# Antibody mutations against a bacterial TRCF domain-containing protein

The target was a bacterial TRCF domain-containing protein, with the sequence: VQRDKSECLINLRVDAYIPETYIADGPGRIEAYKRIAAIQTPEDAADVLDELIDRYGDPPPSVSDLVNVSLARVQA

The starting antibody Fv, numbered sequentially along each chain, was: VH: EVQLVESGGGLVQPDGSLRLSCAVSGYSINSVNLFNWIRQTPGKGLEWVASVFLRDYPHYNPSVKGRITISRDGSKNTFYLQMNSLRAEDTAVYYCAKGGGPYVRDRLGVWGQGTLVTVSS VL: DIQLTQSPSSLSASVGDRVTITCRASKSLYHRNRNYLNWYQQKPGRAPKLLIYAASNLQSGVPSRFSGSGSGTDFTLTISSLQPEDFATYYCQQDVDFSLTFGQGTKVEIK

The predicted pose of the binder on its target:
């Protein structure tokens, strides 16, 4: 019943997404993905998160992780 | 019900080092999008010291940059403030605080009780 | 850094009085349809308590006699009918960016 270490590490990355339970509207979800992909600075990331909160409420961890991944790519 | 408890304060000599802890209960620090250290000098005055955005994006008050590091340990659900090269003006009550509401940068709705740091010769 | 200047530094008022405290920012706190200005109450020996967020939103559990107004650089905290438990120091705070700053505080004393 011992899990593989590589499987655990992979699971940490595959949970970065926008679930339909957070944004049910397909066009809205696509727009959110586009805004997240355009993040260049930590301030951009905070603006995107605050706007999502205004429209859809507190984001689940998967959305926060998606923002973090996008920011990490450009800050590297 | 989220609680923050600071510890690690005390008396320290000038140019010394000290690590403060902020233990979080009732909430996972992996879900905290913005975490803050705020200090208050004896008598009055609130001053922001440091924050960490998401997991890895720290920001520091210019007055402490280079001497202070914010970090975390997810296995202990704890945030840390490492303070080096301490000076008399670093004497303060140190609070940890996080947003209590929906917005990342909106408010400090949840605070710890504070821990006193005294820097004296 | 954005400086926040509160007025007055202290005041004395009677129970039942209307109290206003102002906070002026050196730079606009308006960003993406939000004013990033918060108000806190602090009693001796205690951590600050959030009263108002985003300039005018009342925090859950805070009495309705507290209200906030203003936009841009000029903000006001109002206590419509001062109560004995409102004897405290009040702070404004901005978080328009990651460089948080606080006002110097306004001490409210009861005559």
């Amino acid at each position: 019943v011992q899990r593989d270490k590589s499987e655990c590490l992979i699971n940490l990355r595959v949970d970065a997404y926008i679930p339909e339970t957070y944004i049910a509207d397909g066009p809205g979800r696509i727009e959110a993905y586009k805004r997240i992909a355009a993040i260049q600075t930590p301030e951009d990331a905070a603006d995107v998160l605050d706007e999502l909160i205004d429209r859809y409420g507190d984001p689940p961890p998967s959305v926060s992780d998606l923002v973090n991944v996008s920011l990490a790519r450009v800050q590297a | 019900e989220v609680q923050l408890v600071e510890s690690g304060g005390g008396l320290v000599q000038p140019d010394g080092s000290l690590r403060l802890s902020c233990a979080v209960s009732g909430y996972s620090i992996n879900s905290v999008n913005l975490f803050n250290w705020i200090r208050q000098t004896p008598g009055k005055g609130l001053e922001w010291v440091a924050s960490v955005f998401l997991r890895d994006y720290p920001h520091y008050n210019p007055s402490v940059k280079g001497r202070i590091t914010i970090s975390r340990d997810g296995s202990k659900n704890t945030f840390y403030l490492q303070m080096n090269s301490l000076r008399a003006e670093d004497t303060a009550v140190y609070y940890c605080a996080k947003g209590g509401g929906p917005y990342v940068r909106d408010r400090l709705g949840v605070w710890g009780q504070g821990t006193l740091v005294t820097v004296s010769s | 850094d954005i400086q926040l200047t509160q007025s007055p530094s202290s005041l004395s008022a009677s129970v039942g009085d209307r109290v206003t405290i102002t906070c002026r920012a050196s730079k606009s706190l308006y960003h993406r349809n939000r004013n990033y200005l918060n108000w806190y109450q602090q009693k001796p020996g205690r951590a600050p308590k959030l009263l108002i967020y985003a300039a005018s939103n009342l925090q859950s559990g805070v009495p309705s006699r507290f209200s906030g107004s203003g936009s841009g650089t000029d903000f006001t905290l109002t206590i419509s009918s001062l109560q004995p438990e409102d004897f405290a120091t009040y702070y404004c705070q901005q978080d328009v960016d990651f460089s948080l700053t606080f006002g110097q505080g306004t001490k409210v004393e009861i005559k």

All structures and binding effects described here were predicted by computation, and none were measured.

## VH Y57→N, V104→L, R105→I and VL F98→Y

In the starting design, the first baseline, VH Y57 lay against target L71 and Q75 and hydrogen-bonded to the A72 backbone. VH V104 touched target L49 and D50, VH R105 formed salt bridges with D47 and D50, and VL F98 covered P42 and A46.

The predicted effect of replacing all four was strongly negative. No reliable pose emerged, so the cause was unclear, though losing both an aromatic ring and a charge partner was a plausible contributor.

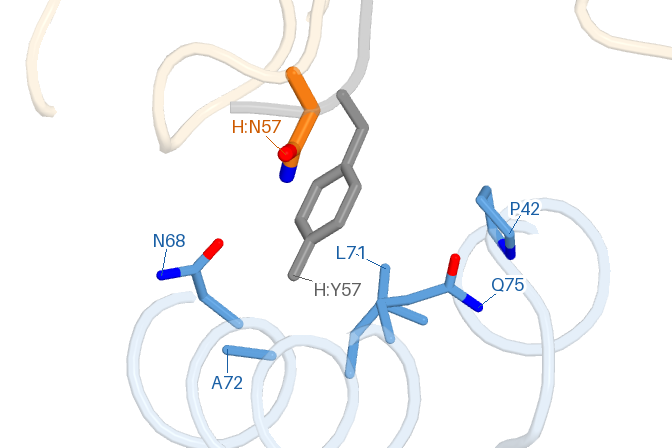
VH Y57→N laid onto the baseline pose near target L71, A72 and Q75, with the old side chain gray, the new one orange and target residues blue. The close-ups each come from a single predicted structure, whose polar contacts are dashed; the text goes by what most predictions agree on, which may be fewer bonds.

## VH Y57→K and VL H31→F

This mutant exchanged the ring beside target L71 for lysine and replaced VL H31, which hydrogen-bonded to target D47.

It was expected to be a much weaker binder, and its placement was uncertain. Phenylalanine cannot supply histidine's hydrogen bond, and lysine lacks tyrosine's flat surface. Either could have mattered.

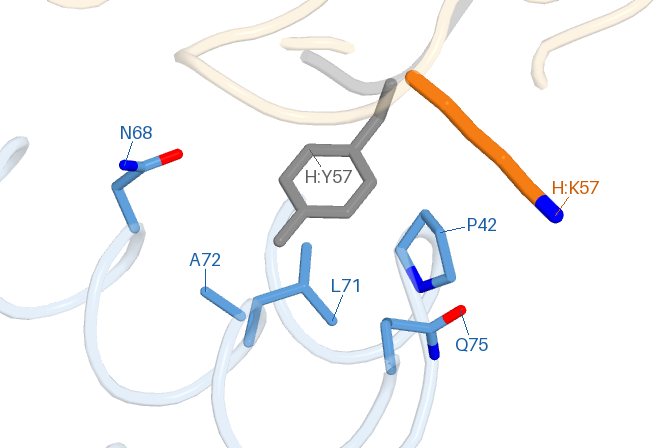
VH Y57→K laid onto the baseline pose beside target L71, A72 and Q75.

## VH F53→W, P58→E, R105→P and VL H31→R

VH F53 rested on a nonpolar patch formed by target P42, A45, A46 and L49. VH R105 and VL H31 both engaged target D47, while VH P58 had no lasting contact.

The mutations were predicted to impair binding severely, leaving no dependable pose. Tryptophan may have crowded the patch, and proline at VH 105 would remove both a positive charge and a backbone hydrogen-bond donor.

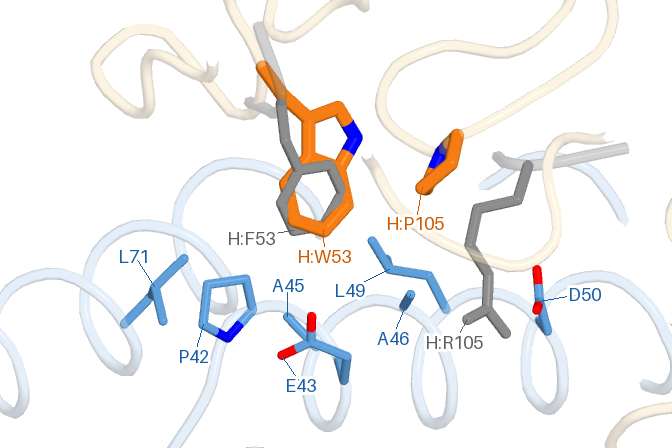
VH F53→W and R105→P with target P42, A46, L49 and D50.

## VH S31→G, L54→P, R55→L and Y103→W

VH S31 only grazed target P61. VH L54 sat against target V67 and N68, VH R55 paired with D65, and VH Y103 lay along D50, I53 and D54, hydrogen-bonding to the last.

This set was expected to hurt badly, and the complex could not be modelled with confidence. Leucine cannot form a salt bridge and proline restricts a loop's shape, but no single mutation could be blamed.

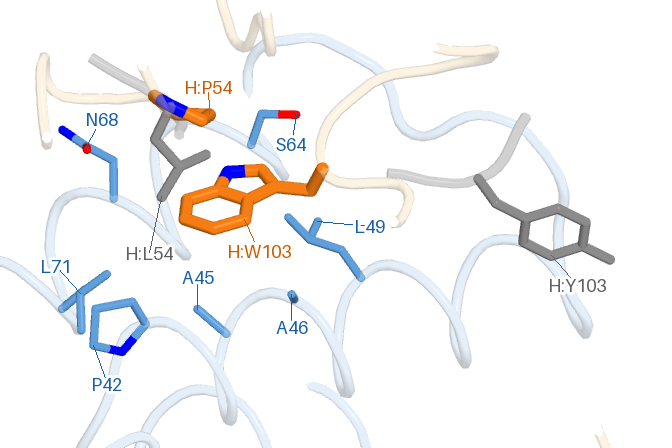
VH Y103→W and L54→P laid onto the baseline pose, with target L49, S64 and N68.

## VH S31→G, Y57→K and VL R32→A, F98→S

Besides altering the peripheral VH S31 and the VH Y57 ring on target L71, this mutant shortened VL R32, a salt-bridge partner of target D47, and VL F98, which covered P42 and A46.

Predicted binding fell sharply, with no trustworthy pose. The substitutes probably offered too little nonpolar surface. Every mutant lacking VH Y57 had fared poorly, although each carried other mutations.

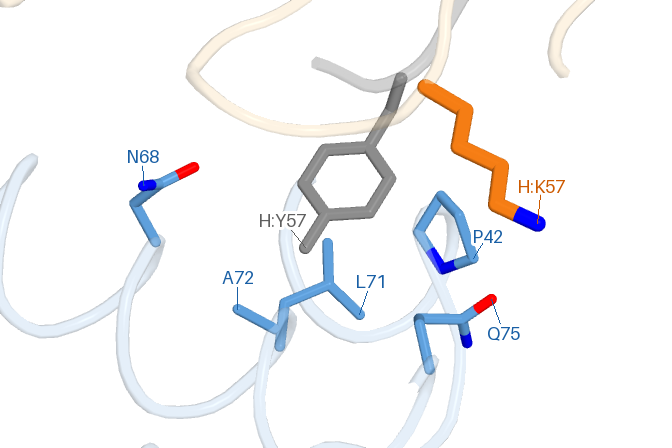
VH Y57→K laid onto the baseline pose near target N68, L71 and Q75.

## VH F53→A, R55→S, D56→N and D106→N

VH F53 covered the patch around target A45 and L49, and VH R55 paired with target D65. Neither aspartate made a consistent contact.

The predicted effect was large and negative, and the binding position was unresolved. Removing the ring and the salt bridge seemed a likelier cause than neutralizing the aspartates.

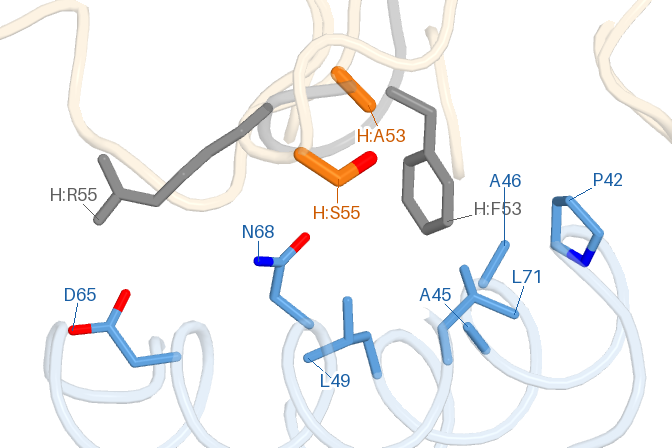
VH F53→A and R55→S laid onto the baseline pose, with target A45, L49 and D65.

## VH H59→L

VH H59, in CDR-H2, had no steady contact with the target.

Leucine there was predicted to improve binding, and this mutant became the baseline. VH L59 itself just brushed target P42. Elsewhere, VH F53 reached target L71, VH R105 hydrogen-bonded to the E43 backbone and VL D97 touched E43, while VH N33 lost its bond to S64. A nonpolar side chain may have suited the edge of the P42 patch and helped its neighbors settle.

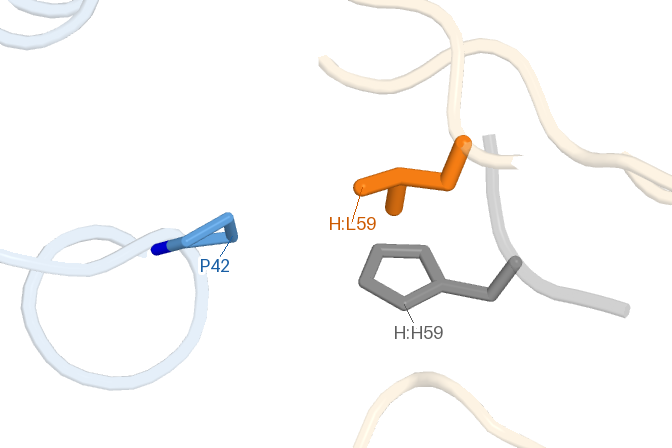
VH H59→L beside target P42.

## VH R55→W, L59→I, R105→H and VL R32→H

The three arginines, VH R55, VH R105 and VL R32, formed salt bridges with target D65, D47 and D54, respectively. VH L59 lightly touched target P42.

The mutant was expected to be a far weaker binder. All those salt bridges disappeared, as did the hold of VL H31 on target D47, while VH I59 kept its light contact. Histidine is shorter than arginine and mostly uncharged, which probably made it a poor match for this acidic surface.

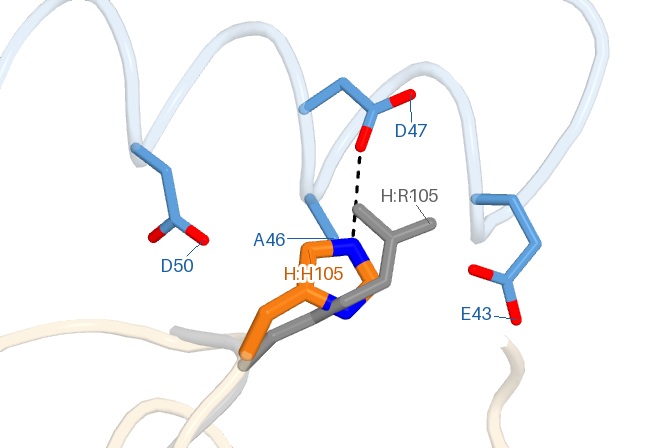
VH R105→H near target E43, A46, D47 and D50.

## VH Y103→T

VH Y103, in CDR-H3, stretched across target D50, I53 and D54 and hydrogen-bonded to D54.

This single mutation was expected to hurt. Threonine touched only target D50, and VH R105 lost its backbone bond to that residue. Although threonine also carries a hydroxyl, it was apparently too short to cover I53 or reach D54.

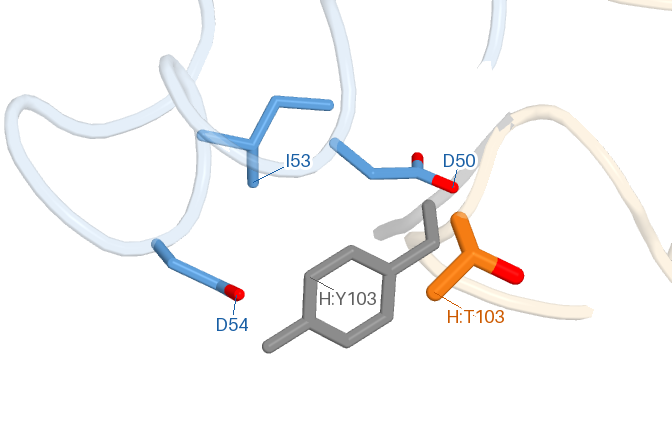
VH Y103→T with target D50, I53 and D54.

## VH N33→H, L59→K, Y103→G and VL R32→L

VH N33 and L59 made glancing contacts with target I53 and P42, respectively. VH Y103 and VL R32 both engaged target D54.

The combination was predicted to impair binding greatly and gave no credible pose. Neither glycine nor leucine has a side chain able to bond to D54, so the result fitted the threonine mutant without isolating a cause.

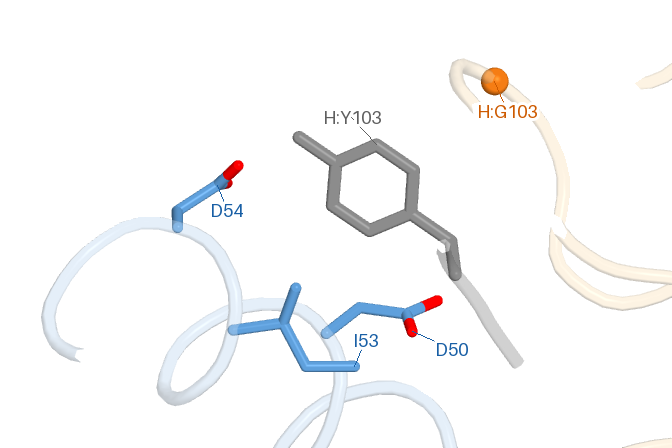
VH Y103→G laid onto the baseline pose at target D50, I53 and D54.

## VH L54→Y, D56→S and VL R32→D, F98→Y

VH L54 nestled against target L49, V67 and N68, with VH D56 grazing N68. VL R32 contacted target D47 and D54, and VL F98 lay over P42, E43 and A46.

The predicted effect was again strongly negative, and the docking was uncertain. Aspartate at VL 32 would face like charges, and tyrosine may have been too bulky at VH 54.

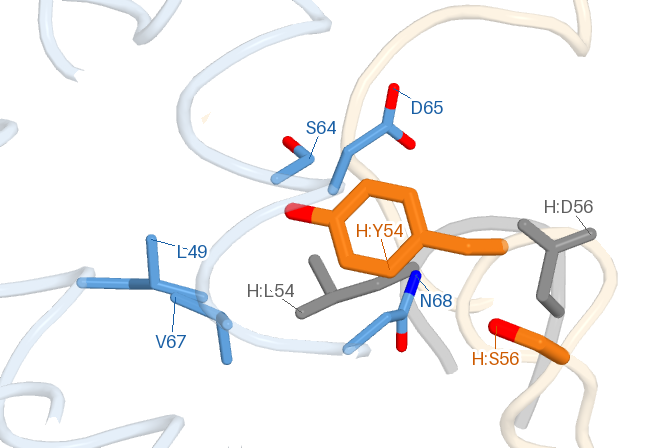
VH L54→Y and D56→S laid onto the baseline pose near target L49, V67 and N68.

## VH V104→I and R105→K

VH V104 touched target A46, L49 and D50. VH R105 paired with target D47 and also contacted E43, A46 and D50.

The pair was expected to help, and both mutations entered the baseline. VH I104 kept the same partners, while VH K105 moved its salt bridge to target E43. VH P102 gained contact with target I53 and VL R32 with D50, although some other VL contacts lapsed. Isoleucine may have filled the space more fully while lysine preserved the charge, but their contributions were not separated.

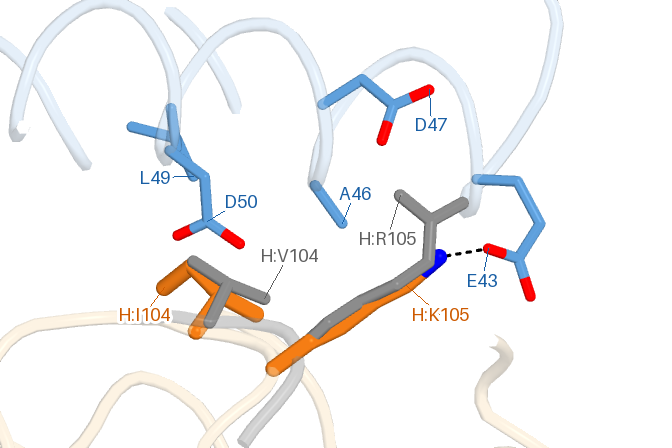
VH V104→I and R105→K among target E43, A46, D47, L49 and D50.

## VH F53→A, R55→Y, I104→V and VL D97→N

VH F53 now spanned target P42, A45, A46, L49 and L71. VH R55 paired with target D65, VH I104 touched A46, L49 and D50, and VL D97 skimmed E43.

A much weaker binder was predicted. The pose shifted, VH A53 made no stable contact, and VH Y55 leaned on target N68 instead of pairing with D65. VH L54 also left target V67. Since valine at VH 104 had served in earlier baselines, the CDR-H2 mutations were the likelier cause.

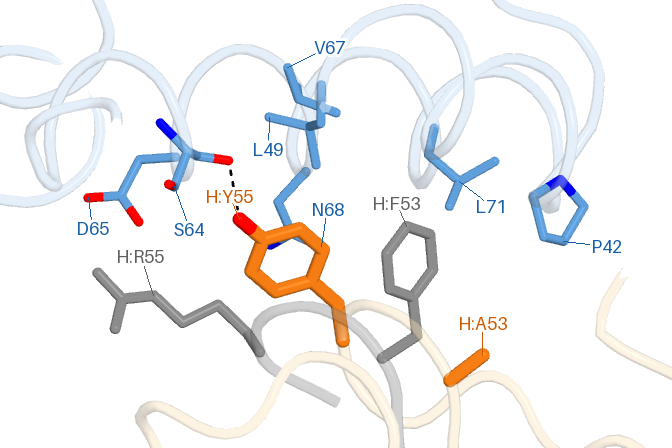
VH R55→Y and F53→A with target P42, L49, D65, N68 and L71.

## VH N33→D, K105→R, R107→Y and VL F98→L

VH N33 was again hydrogen-bonded to target S64, VH K105 paired with E43, and VH R107 had no regular partner. VL F98 covered target P42, E43 and A46.

The predicted effect was positive, and all four mutations were carried forward. VH D33 kept the S64 bond, VH R105 returned to target D47, and VH Y107 stayed clear of the target. VL L98 retained P42, A46 and a backbone bond to E43. VL R32 gained a salt bridge with target E51, though VL D97 now sat near the like-charged E43. Better charge pairing may have contributed, but no mutation could be credited alone.

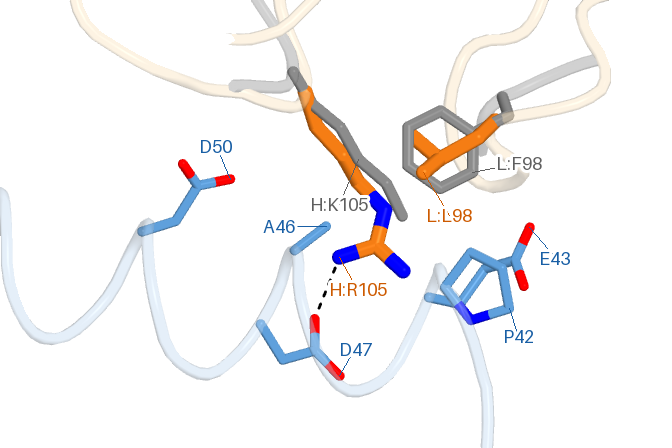
VH K105→R and VL F98→L near target P42, E43, A46 and D47.

## VH V32→Y and VL S99→P

VH V32 had no persistent contact, and VL S99 only skimmed target E43.

These mutations were predicted to impair binding. VH Y32 reached target D58 and P59, hydrogen-bonding to D58, while VL P99 lost touch with the target. VH S31 replaced VH D33 as the partner of target S64, and VH F53 lost P42 and VH L54 its backbone bond to N68. The new contacts apparently did not offset the losses.

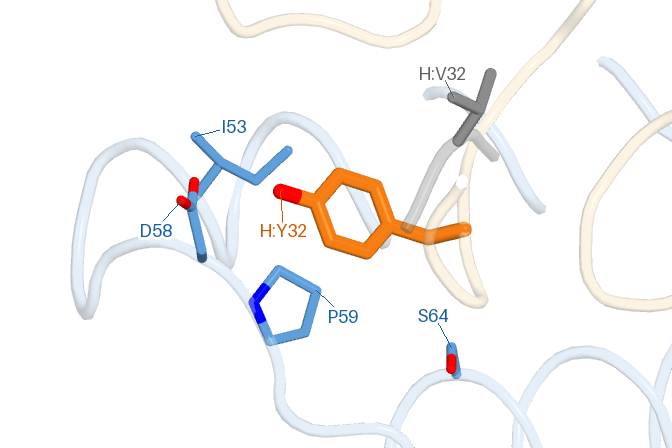
VH V32→Y near target D58, P59 and S64, with the old binder laid onto the new pose.

## VH V32→Y and VL N33→G

The same tyrosine came here with a mutation in CDR-L1. Neither original residue contacted the target consistently.

The predicted effect was roughly neutral, and the baseline was kept. VH Y32 touched target L49, I53, D58, P59 and S64, but the VH D33 and L54 hydrogen bonds were again lost. Tyrosine seemed to trade existing contacts for new ones. The comparison also hinted that VL S99→P had hurt the previous mutant.

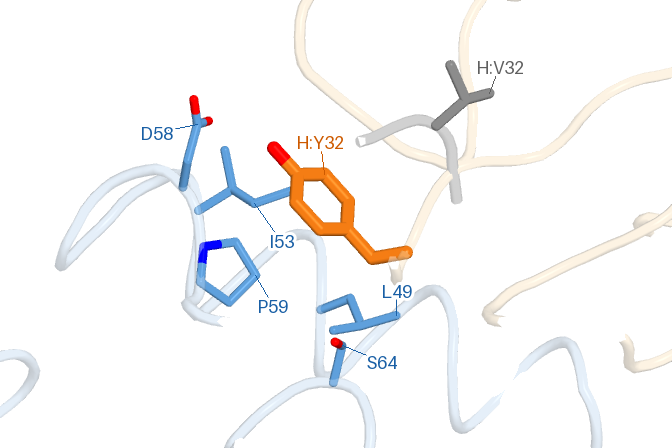
VH V32→Y among target L49, I53, D58, P59 and S64, with the old binder laid onto the new pose.

## VH P58→E and VL L98→F

VH P58 made no steady contact, whereas VL L98 rested on target P42 and A46 and bonded to E43 through its backbone.

This mutant was expected to be a weaker binder. VH E58 found no partner. VL F98 touched target E43 but lost the backbone bond, and the bonds from VH D33 to target S64 and VH L54 to N68 vanished. Either the larger ring or the loss of proline's rigidity could have unsettled the fit.

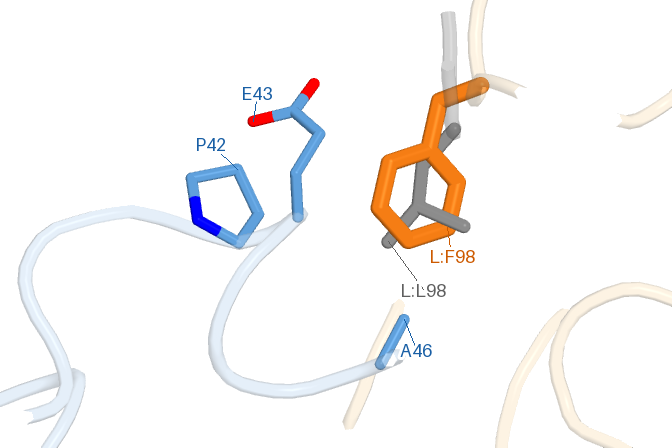
VL L98→F with target P42, E43 and A46.

## VH L59→T and VL L98→F

Both leucines now lay against target P42, with VL L98 also touching A46.

Replacing them was expected to hurt greatly. VH T59 lost P42, while VL F98 kept leucine's contacts. The VH D33 and L54 bonds disappeared again, and VL R32 approached the like-charged target R35. The steeper drop than in the previous mutant suggested that the smaller, polar threonine suited VH 59 poorly.

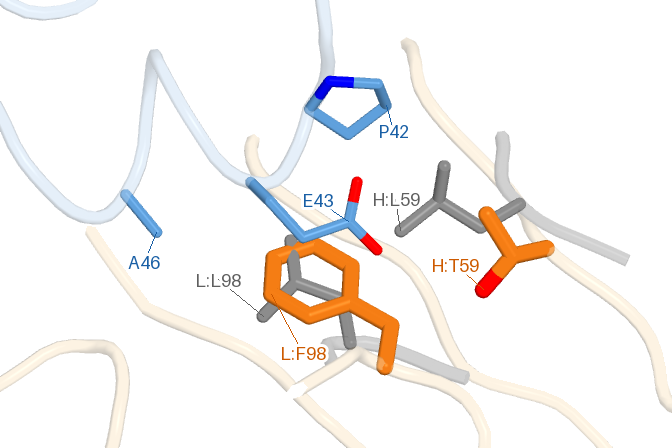
VL L98→F and VH L59→T near target P42, E43 and A46.

## The final design and what the predictions favored

The best design carried VH N33→D, H59→L, V104→I and R107→Y, plus VL F98→L. It had a confidently modelled interface and was expected to be a much stronger binder than the start.

Its sequence was: VH: EVQLVESGGGLVQPDGSLRLSCAVSGYSINSVDLFNWIRQTPGKGLEWVASVFLRDYPLYNPSVKGRITISRDGSKNTFYLQMNSLRAEDTAVYYCAKGGGPYIRDYLGVWGQGTLVTVSS VL: DIQLTQSPSSLSASVGDRVTITCRASKSLYHRNRNYLNWYQQKPGRAPKLLIYAASNLQSGVPSRFSGSGSGTDFTLTISSLQPEDFATYYCQQDVDLSLTFGQGTKVEIK

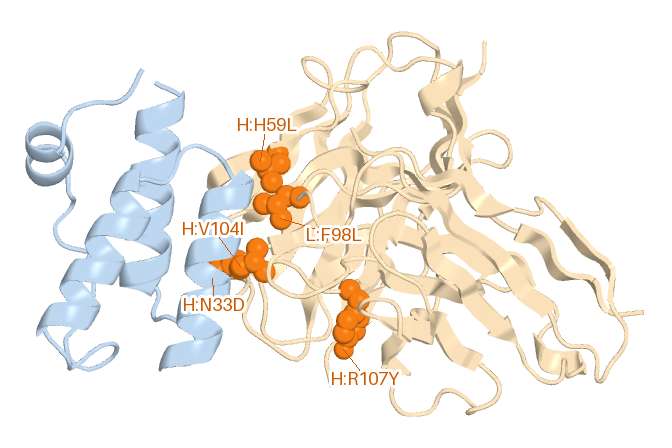
The final complex, with the target pale blue, the binder pale orange and side chains differing from the start as orange spheres.

The predictions favored nonpolar cover for the target's helical face: VH F53 over target P42, A45 and L71, VH L54 on V67 and N68, VH Y57 on L71 and Q75, and VH I104 on A46 and L49. Leucines at VH 59 and VL 98 flanked target P42.

The target's acidic residues were best matched by long cationic side chains and hydrogen-bond donors. VH R55 paired with target D65, VH R105 and VL H31 with D47, and VL R32 with E51 and D54. VH Y103 supplied both a ring for target I53 and a hydroxyl for D54. Polar VH D33 and D56 bonded to target S64 and N68.

The clearest single-position evidence favored leucine over histidine at VH 59 and tyrosine over threonine at VH 103. Combined mutations argued more tentatively against shrinking the interface aromatics of VH, removing positive charge opposite the acidic residues, or adding bulk that displaced existing hydrogen bonds.